Reading a nanobody interface with the protease Prp

The target was the ribosomal processing cysteine protease Prp of a Clostridiales bacterium: MVKVIIFTNRGILRGFSISGHAGSAAAGKDIVCAAVSSAAYLVANTITDVIGIKAQPKVDEATMCLKLTKEKSIKAQVILKGFALHIKELEKAHPKNIKVIYGGVKNA

The starting binder was a nanobody: QVQLQESGGGLVQAGGSLRLSCAVSGISDDIDVLYWYRQAPGKQRELVAIILDESGTDYADSAKGRFTISRDNTKNTVYLQMDNLKPEDTAVYYCNAFADNGFYWGQGTQVTVSS

Co-folded model of the target and the binder:
């Protein structure tokens, strides 16, 4: 199960987290995990290199996170909302492999 | 610097309960997200539970209904209450936090459930 967290604060999208494994295929064949990761990198690269917001996604072996400051997140609402919509549609297509969670984070 | 310390592991009979703690120190803000993972010998590390700063919890299917994640903000400590433990819950349990724009891991605590 891939868990996708959409970070929110007072109606503003602040970023996302991707964790877990889809558990649907052998390593390197998990198309659900690849689809979610590809979307996440598209969003992160758009934020950093197209919009030009200074931010650094954090990745370890288990999890990828991007959290923006309030000011930066306001400038990225369109792409973050597009990500949230896209991941919710992926969840509908793969309900046994993807779960979307909305969760509040503080302003800092 | 940020440090995570797990505690509360041990040996318990099947059907028993344990409460794991993850104490977080050295952060300048609150924990944004805390994850519990576990890894049994010869198996891949798997996600067990998630807790978010303001609200929101989630569980793996194997943990749902038996495990409860909670937080004490006054102590910067996250708990995993594990009830109705089964031998298949035997693993090293790790806490992992996203805080101060970084990932941090504890060293793990062993949970052993005997039949």
């Amino acid at each position: 199960m891939v868990k996708v967290i959409i970070f929110t604060n007072r109606g503003i999208l602040r970023g996302f987290s991707i964790s877990g494994h889809a558990g649907s295929a052998a390593a390197g064949k998990d198309i659900v995990c690849a689809a979610v990761s590809s979307a996440a990198y598209l969003v992160a690269n758009t934020i950093t290199d197209v919009i030009g917001i200074k931010a650094q996604p954090k990745v370890d072996e288990a999890t990828m996170c991007l959290k923006l400051t309030k000011e930066k997140s306001i400038k990225a609402q369109v792409i973050l909302k597009g990500f949230a919509l896209h991941i919710k549609e992926l969840e509908k297509a793969h309900p046994k492999n993807i779960k979307v969670i909305y969760g509040g984070v503080k302003n800092a | 610097q940020v440090q995570l310390q797990e505690s509360g592991g041990g040996l318990v009979q099947a059907g028993g309960s344990l409460r794991l703690s993850c104490a977080v120190s050295g952060i300048s803000d609150d924990i944004d997200v805390l994850y519990w993972y576990r890894q049994a010998p010869g198996k891949q590390r798997e996600l067990v539970a998630i807790i978010l700063d303001e609200s929101g919890t989630d569980y793996a299917d194997s943990a749902k209904g038996r495990f409860t994640i909670s937080r004490d903000n006054t102590k910067n400590t996250v708990y995993l209450q594990m009830d109705n433990l089964k031998p298949e819950d035997t693993a090293v349990y790790y806490c992992n936090a996203f805080a101060d724009n970084g990932f941090y891991w504890g060293q793990g605590t062993q949970v052993t459930v005997s039949s």

The site lay mostly on target strands, where hydrophobic I5, F7 and I101 were accompanied by lysines K3, K58, K67 and K99. It also took in acidic D60 and E61 and a stretch from G103 to K106. Residues are numbered sequentially along each chain, not by an antibody scheme. All structures and verdicts here came from prediction, not measurement. Each variant was built from and compared with the incumbent, the best design so far, and substitutions always refer to the binder.

The first variant, L52D with D58E in CDR2, had far weaker predicted binding. L52 had rested on target I5, F7 and G103, while D58 paired with target K3 and K99. The variant could not be placed reliably, but a charge facing that hydrophobic patch was a plausible cost.

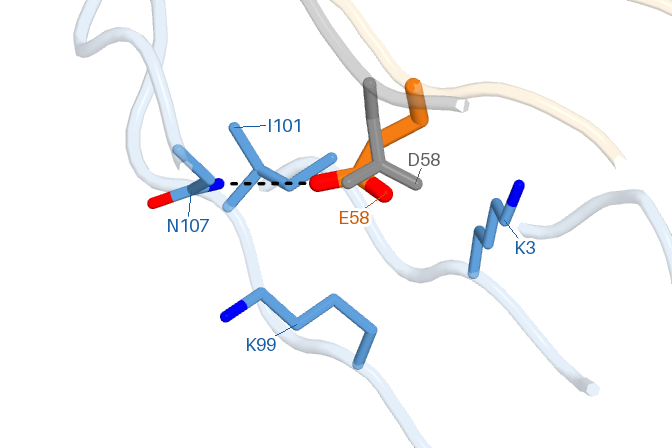
D58E is shown near target K3, K99 and I101, with the old side chain gray, the new one orange and target residues blue. In every panel, a dashed line is a polar contact in that particular model; the discussion ignores those that don't recur across predictions.

L52T with D53S was predicted to boost binding. Threonine gave up target F7, kept I5 and G103, and hydrogen-bonded to the G104 backbone. Serine traded a salt bridge with target K106 for an added backbone bond at G104. Small hydroxyl side chains seemed to suit this exposed backbone, and both entered the incumbent.

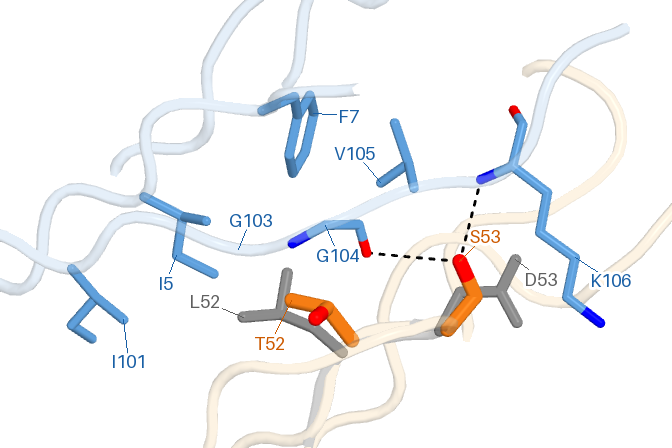
L52T and D53S are shown with target I5, F7, G103, G104 and K106.

Y35H with S55V was expected to hurt. In CDR1, Y35 had bonded to target S17 and leaned on T63, whereas the shorter histidine bonded to S19 instead. Valine, like serine, only grazed the target, so lost packing at 35 was the more visible cost.

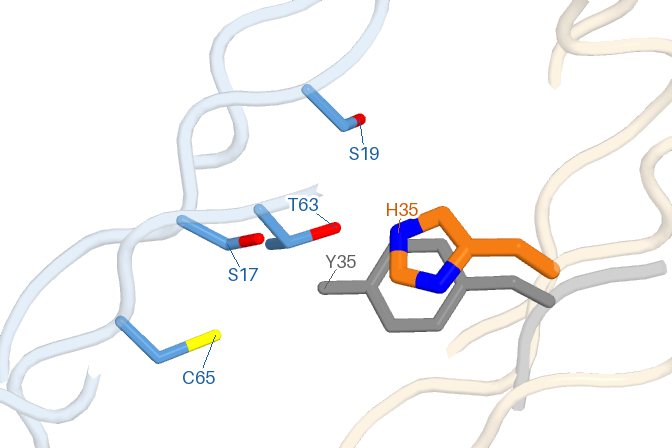
Y35H is shown with target S17, S19 and T63.

With D32Y and E54V, predicted binding was weaker. Tyrosine added contact with target F7 and V105 but gave up the salt bridge to K67. Valine kept the backbone bond to target G104 and also reached V105. Extra contact was evidently no guarantee of improvement.

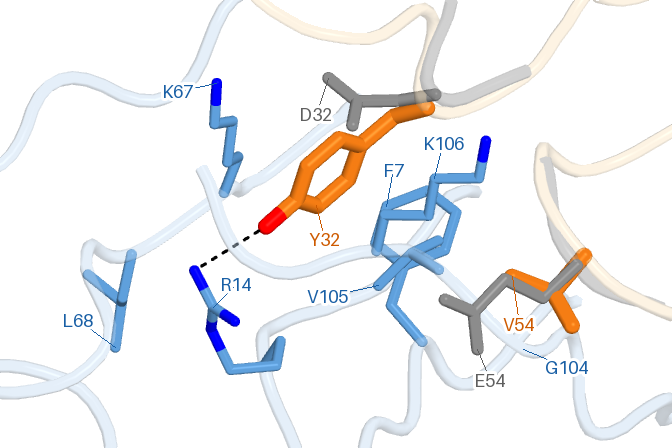
D32Y and E54V are shown with target F7, K67 and G104 to K106.

D30G with F103V was predicted to diminish binding. Glycine abandoned the salt bridge to target K106. In CDR3, F103 had covered target K58, V59, D60, T63 and C65, of which valine reached only C65. Either loss could have mattered.

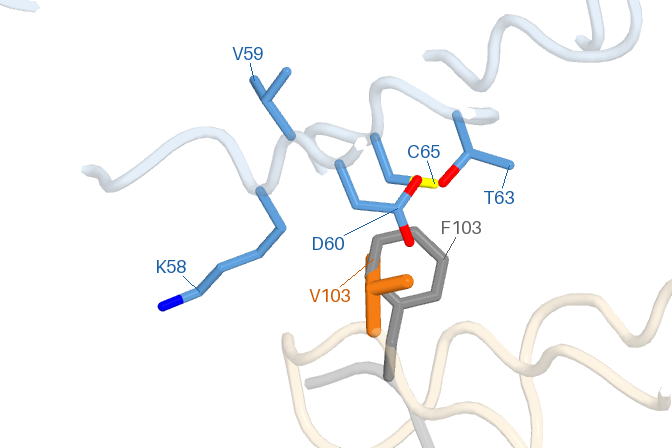
F103V is shown with target K58, V59, D60, T63 and C65.

E54Y with N101E was expected to hurt badly. Tyrosine lay along target G104 to K106, but the bonds from binder positions 52 and 54 to the G104 backbone disappeared. Glutamate scarcely met target K58, against which N101 had rested. The ring may have pushed CDR2 out of alignment.

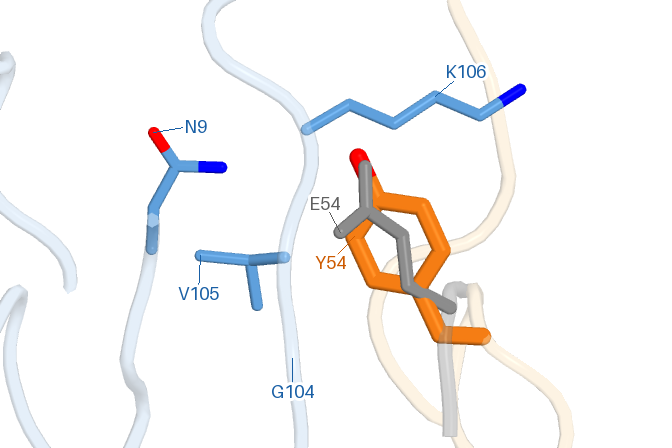
E54Y is shown with target G104, V105 and K106.

Predicted binding also weakened with D32N and S55N. N32 stayed against target K67 without a salt bridge and bonded to the G104 backbone, while N55 made no lasting contact. Binder T52 and E54 both lost their bonds to target G104, suggesting an unfavorable shift of CDR2.

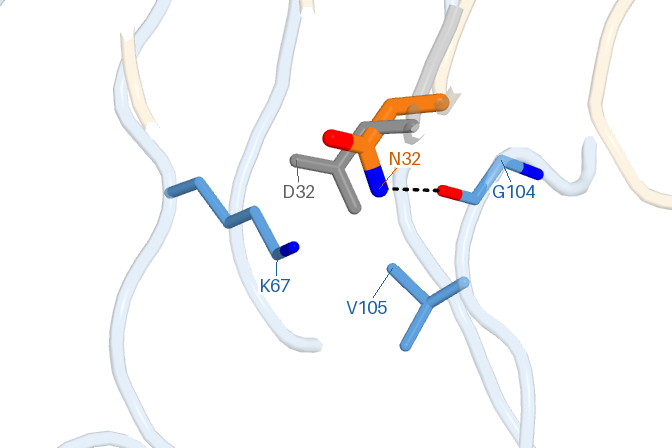
D32N is shown with target K67, G104 and V105.

Y35H returned alongside T52W, and the pair was expected to hurt. Histidine again exchanged target S17 and T63 for S19. Tryptophan extended to target I101 but lost threonine's bond to G104, so added bulk apparently did not repay the losses.

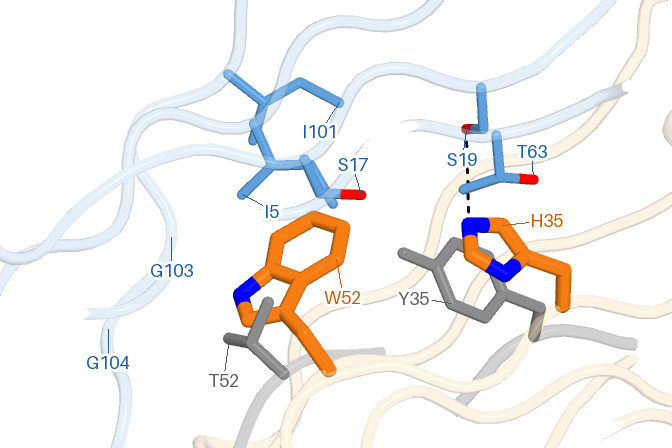
T52W and Y35H are shown with target I5, S17, S19, T63, I101 and G104.

Y35D, T52K, S55Y and F103K together were predicted to diminish binding sharply. No dependable model of the complex emerged. Three uncharged residues that had rested on the target became charged, which probably made them costly to bury.

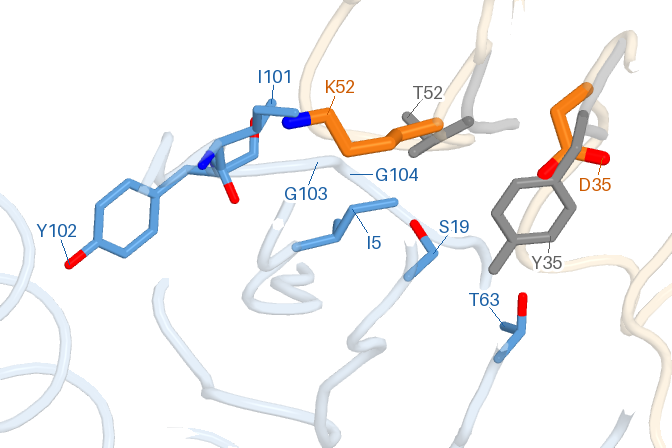
T52K and Y35D are shown near target I5, S19, T63 and G103, with the variant laid onto the earlier design's pose.

D32W with N96R left predicted binding essentially unchanged. Tryptophan spread over target F7, R14, K67 and V105, and arginine, replacing a marginal contact, paired with target D60 and bonded to T63. The salt bridges from binder D32 to target K67 and binder R45 to target E61 were lost, perhaps canceling the gains. The incumbent stayed.

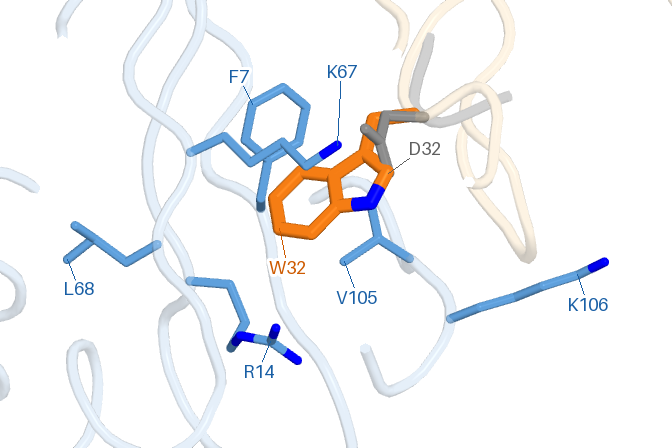
D32W is shown with target F7, R14, K67 and V105.

Predicted binding was much weaker with Y35R, E54Q, D58L and F103W. Arginine dropped the bond to target S17, glutamine lost the backbone bond to G104, and tryptophan covered most of phenylalanine's patch. Leucine touched target K3 and K99 but could not pair with their charges, one likely cost among several.

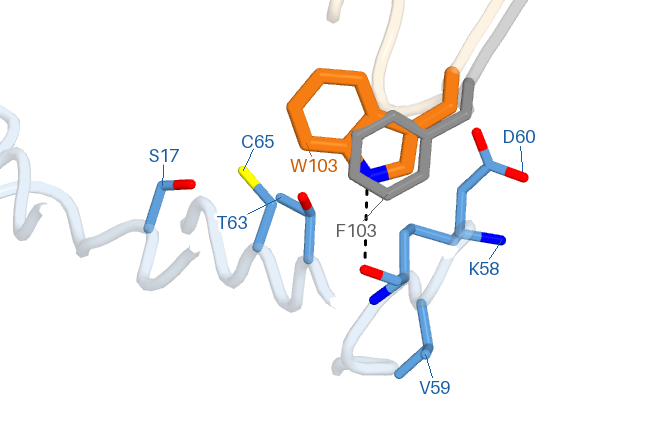
F103W is shown with target K58, V59, D60, T63 and C65.

With E54L and G102E, predicted binding was stronger. Leucine preserved the backbone bond to target G104 and added V105, while glutamate formed a salt bridge with target K58 where glycine had offered nothing steady. Valine at 54 had made the same contacts in a weaker variant, so the new charge pair was an appealing, though unisolated, explanation. Both substitutions were carried forward.

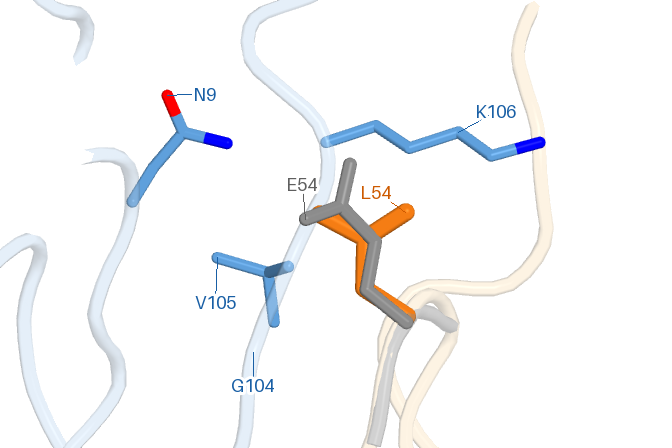
E54L is shown with target G104, V105 and K106.

S53G, A99V, E102G and F103P were expected to hurt severely. The glycines gave up bonds to the target's G104 and K106 backbone and the salt bridge to K58. Proline retained only target K58 and D60, and position 99 stayed clear of the interface. Both CDR2 and CDR3 thus seemed to loosen.

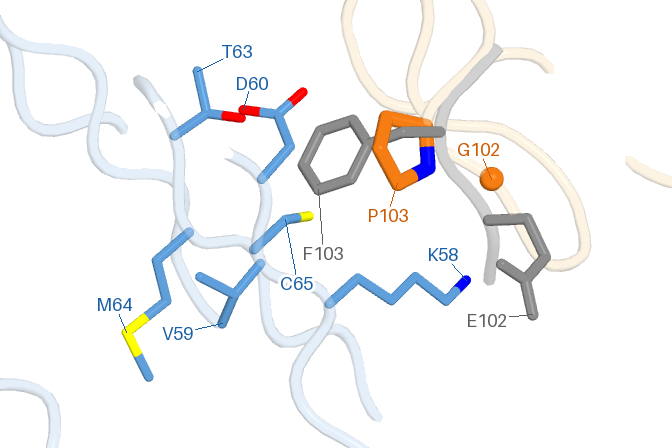
F103P and E102G are shown with target K58, V59, D60, T63 and C65.

D30R with D58F was predicted to diminish binding greatly. Arginine put a positive charge beside target K106, where aspartate had complemented it. Phenylalanine touched target K3 and K99 without salt bridges, and binder Y59 lost its backbone bond to K3. These lysines appeared to favor acidic partners.

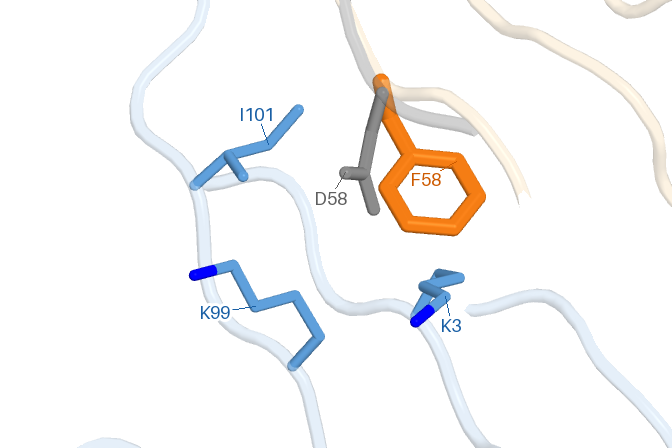
D58F is shown with target K3, K99 and I101.

For S53Q with Y59R, predicted binding was weaker. Arginine kept the backbone bond to target K3. Glutamine still bonded to target K106 and now lay against V105, but binder positions 52 and 53 lost their bonds to G104. The longer side chain may have displaced the loop.

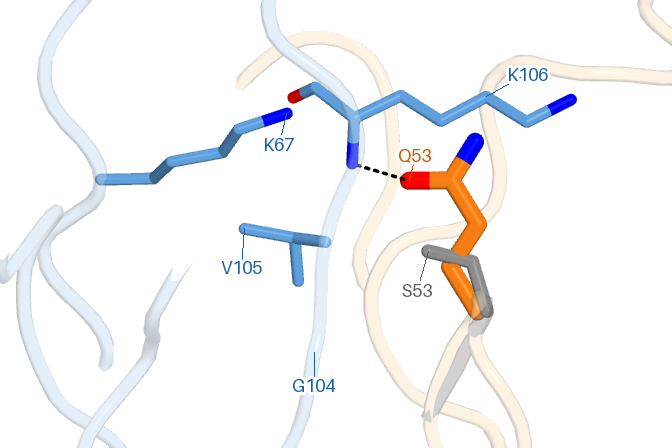
S53Q is shown with target G104, V105 and K106.

Combining S53Q with Y59H, E102D and F103N was expected to hurt considerably. Glutamine behaved as before, and histidine lost the bond to target K3. The shorter aspartate touched target K58 without a salt bridge, while asparagine replaced broad aromatic packing with a bond to target T63. Reach and coverage both seemed to matter in CDR3.

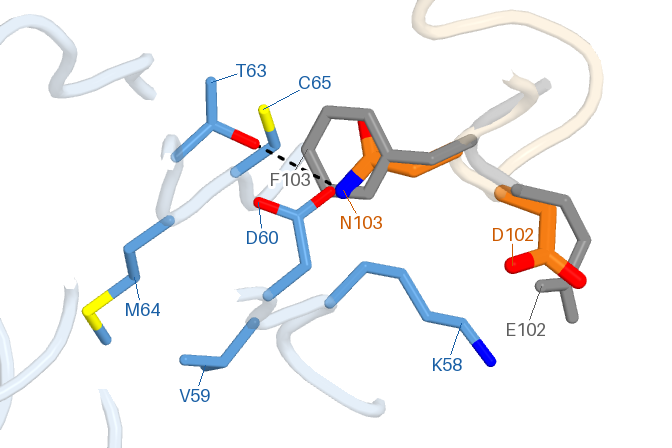
F103N and E102D are shown with target K58, V59, D60, T63 and C65.

D32T, Y35F, T57I and A99V were predicted to boost binding and formed the new incumbent. Threonine replaced the salt bridge to target K67 with a hydrogen bond and added F7. Phenylalanine stayed on target S19 and T63 without the bond to S17, suggesting that the ring mattered more than the hydroxyl. I57 only brushed target I101 and V99 made no stable contact, so contacts did not explain any contribution from them.

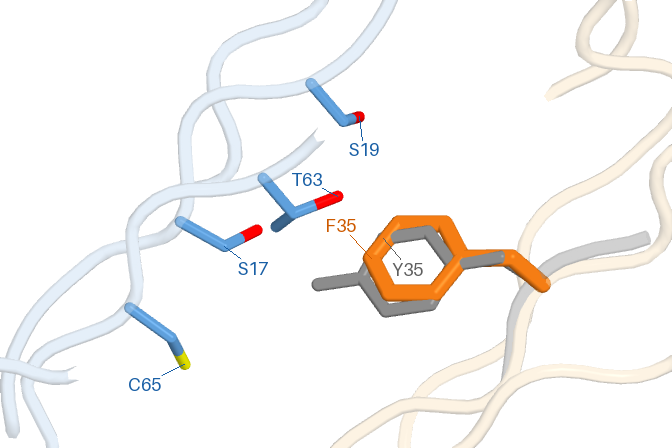
Y35F is shown with target S17, S19 and T63.

T32W with G56F made predicted binding far weaker. Tryptophan covered target F7, R14, K67 and V105 but lost the hydrogen bond to K67. Phenylalanine pressed on target I101, Y102 and G103, which glycine had merely skirted. Since W32 had appeared earlier in a neutral variant, crowding at 56 was a reasonable suspect, although the background differed.

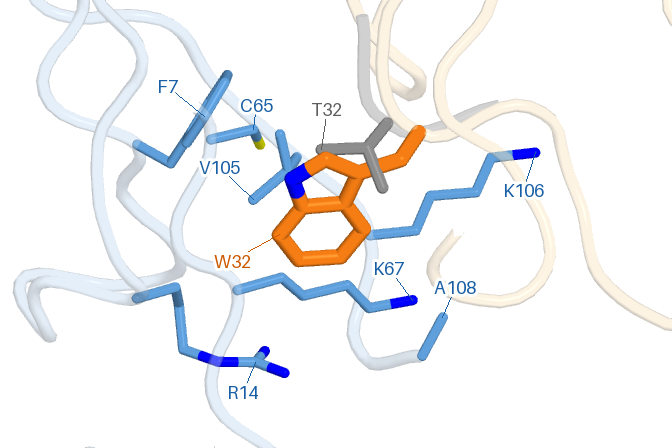
T32W is shown with target F7, R14, K67 and V105.

The best design carried D32T, Y35F, L52T, D53S, E54L, T57I, A99V and G102E, with a confidently modeled interface and far stronger predicted binding than the start: QVQLQESGGGLVQAGGSLRLSCAVSGISDDITVLFWYRQAPGKQRELVAIITSLSGIDYADSAKGRFTISRDNTKNTVYLQMDNLKPEDTAVYYCNAFVDNEFYWGQGTQVTVSS

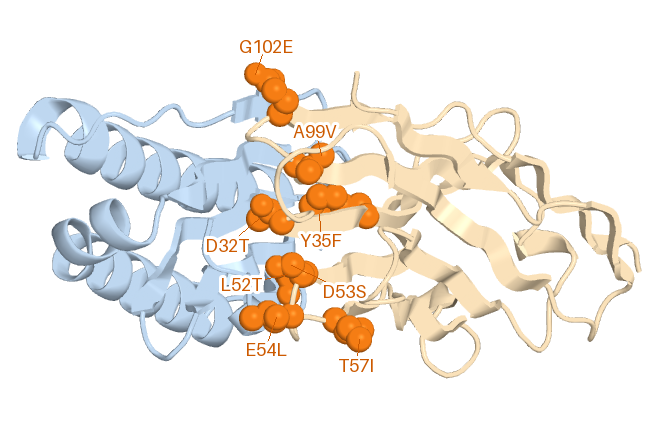
The whole final complex is shown with the target pale blue, the binder pale orange and side chains that differ from the start as orange spheres.

Because substitutions always came in groups, the lessons for single positions remained inferences. The predictions favored acidic binder residues facing target lysines: D30 at K106, D58 at K3 and K99, and E102 at K58. They favored phenylalanine at binder 103, over target K58 to C65, and at 35, against target S19 and T63. Along the target's G104 to K106 backbone, they favored small hydroxyl side chains at binder 52 and 53 and leucine at 54, with backbone bonds intact. Threonine suited binder 32, between target F7 and K67.

The predictions argued against replacing F103 or D58, placing charges at binder 35 or 52, setting a positive charge beside target K106, and crowding binder 52, 54 or 56 with aromatic rings.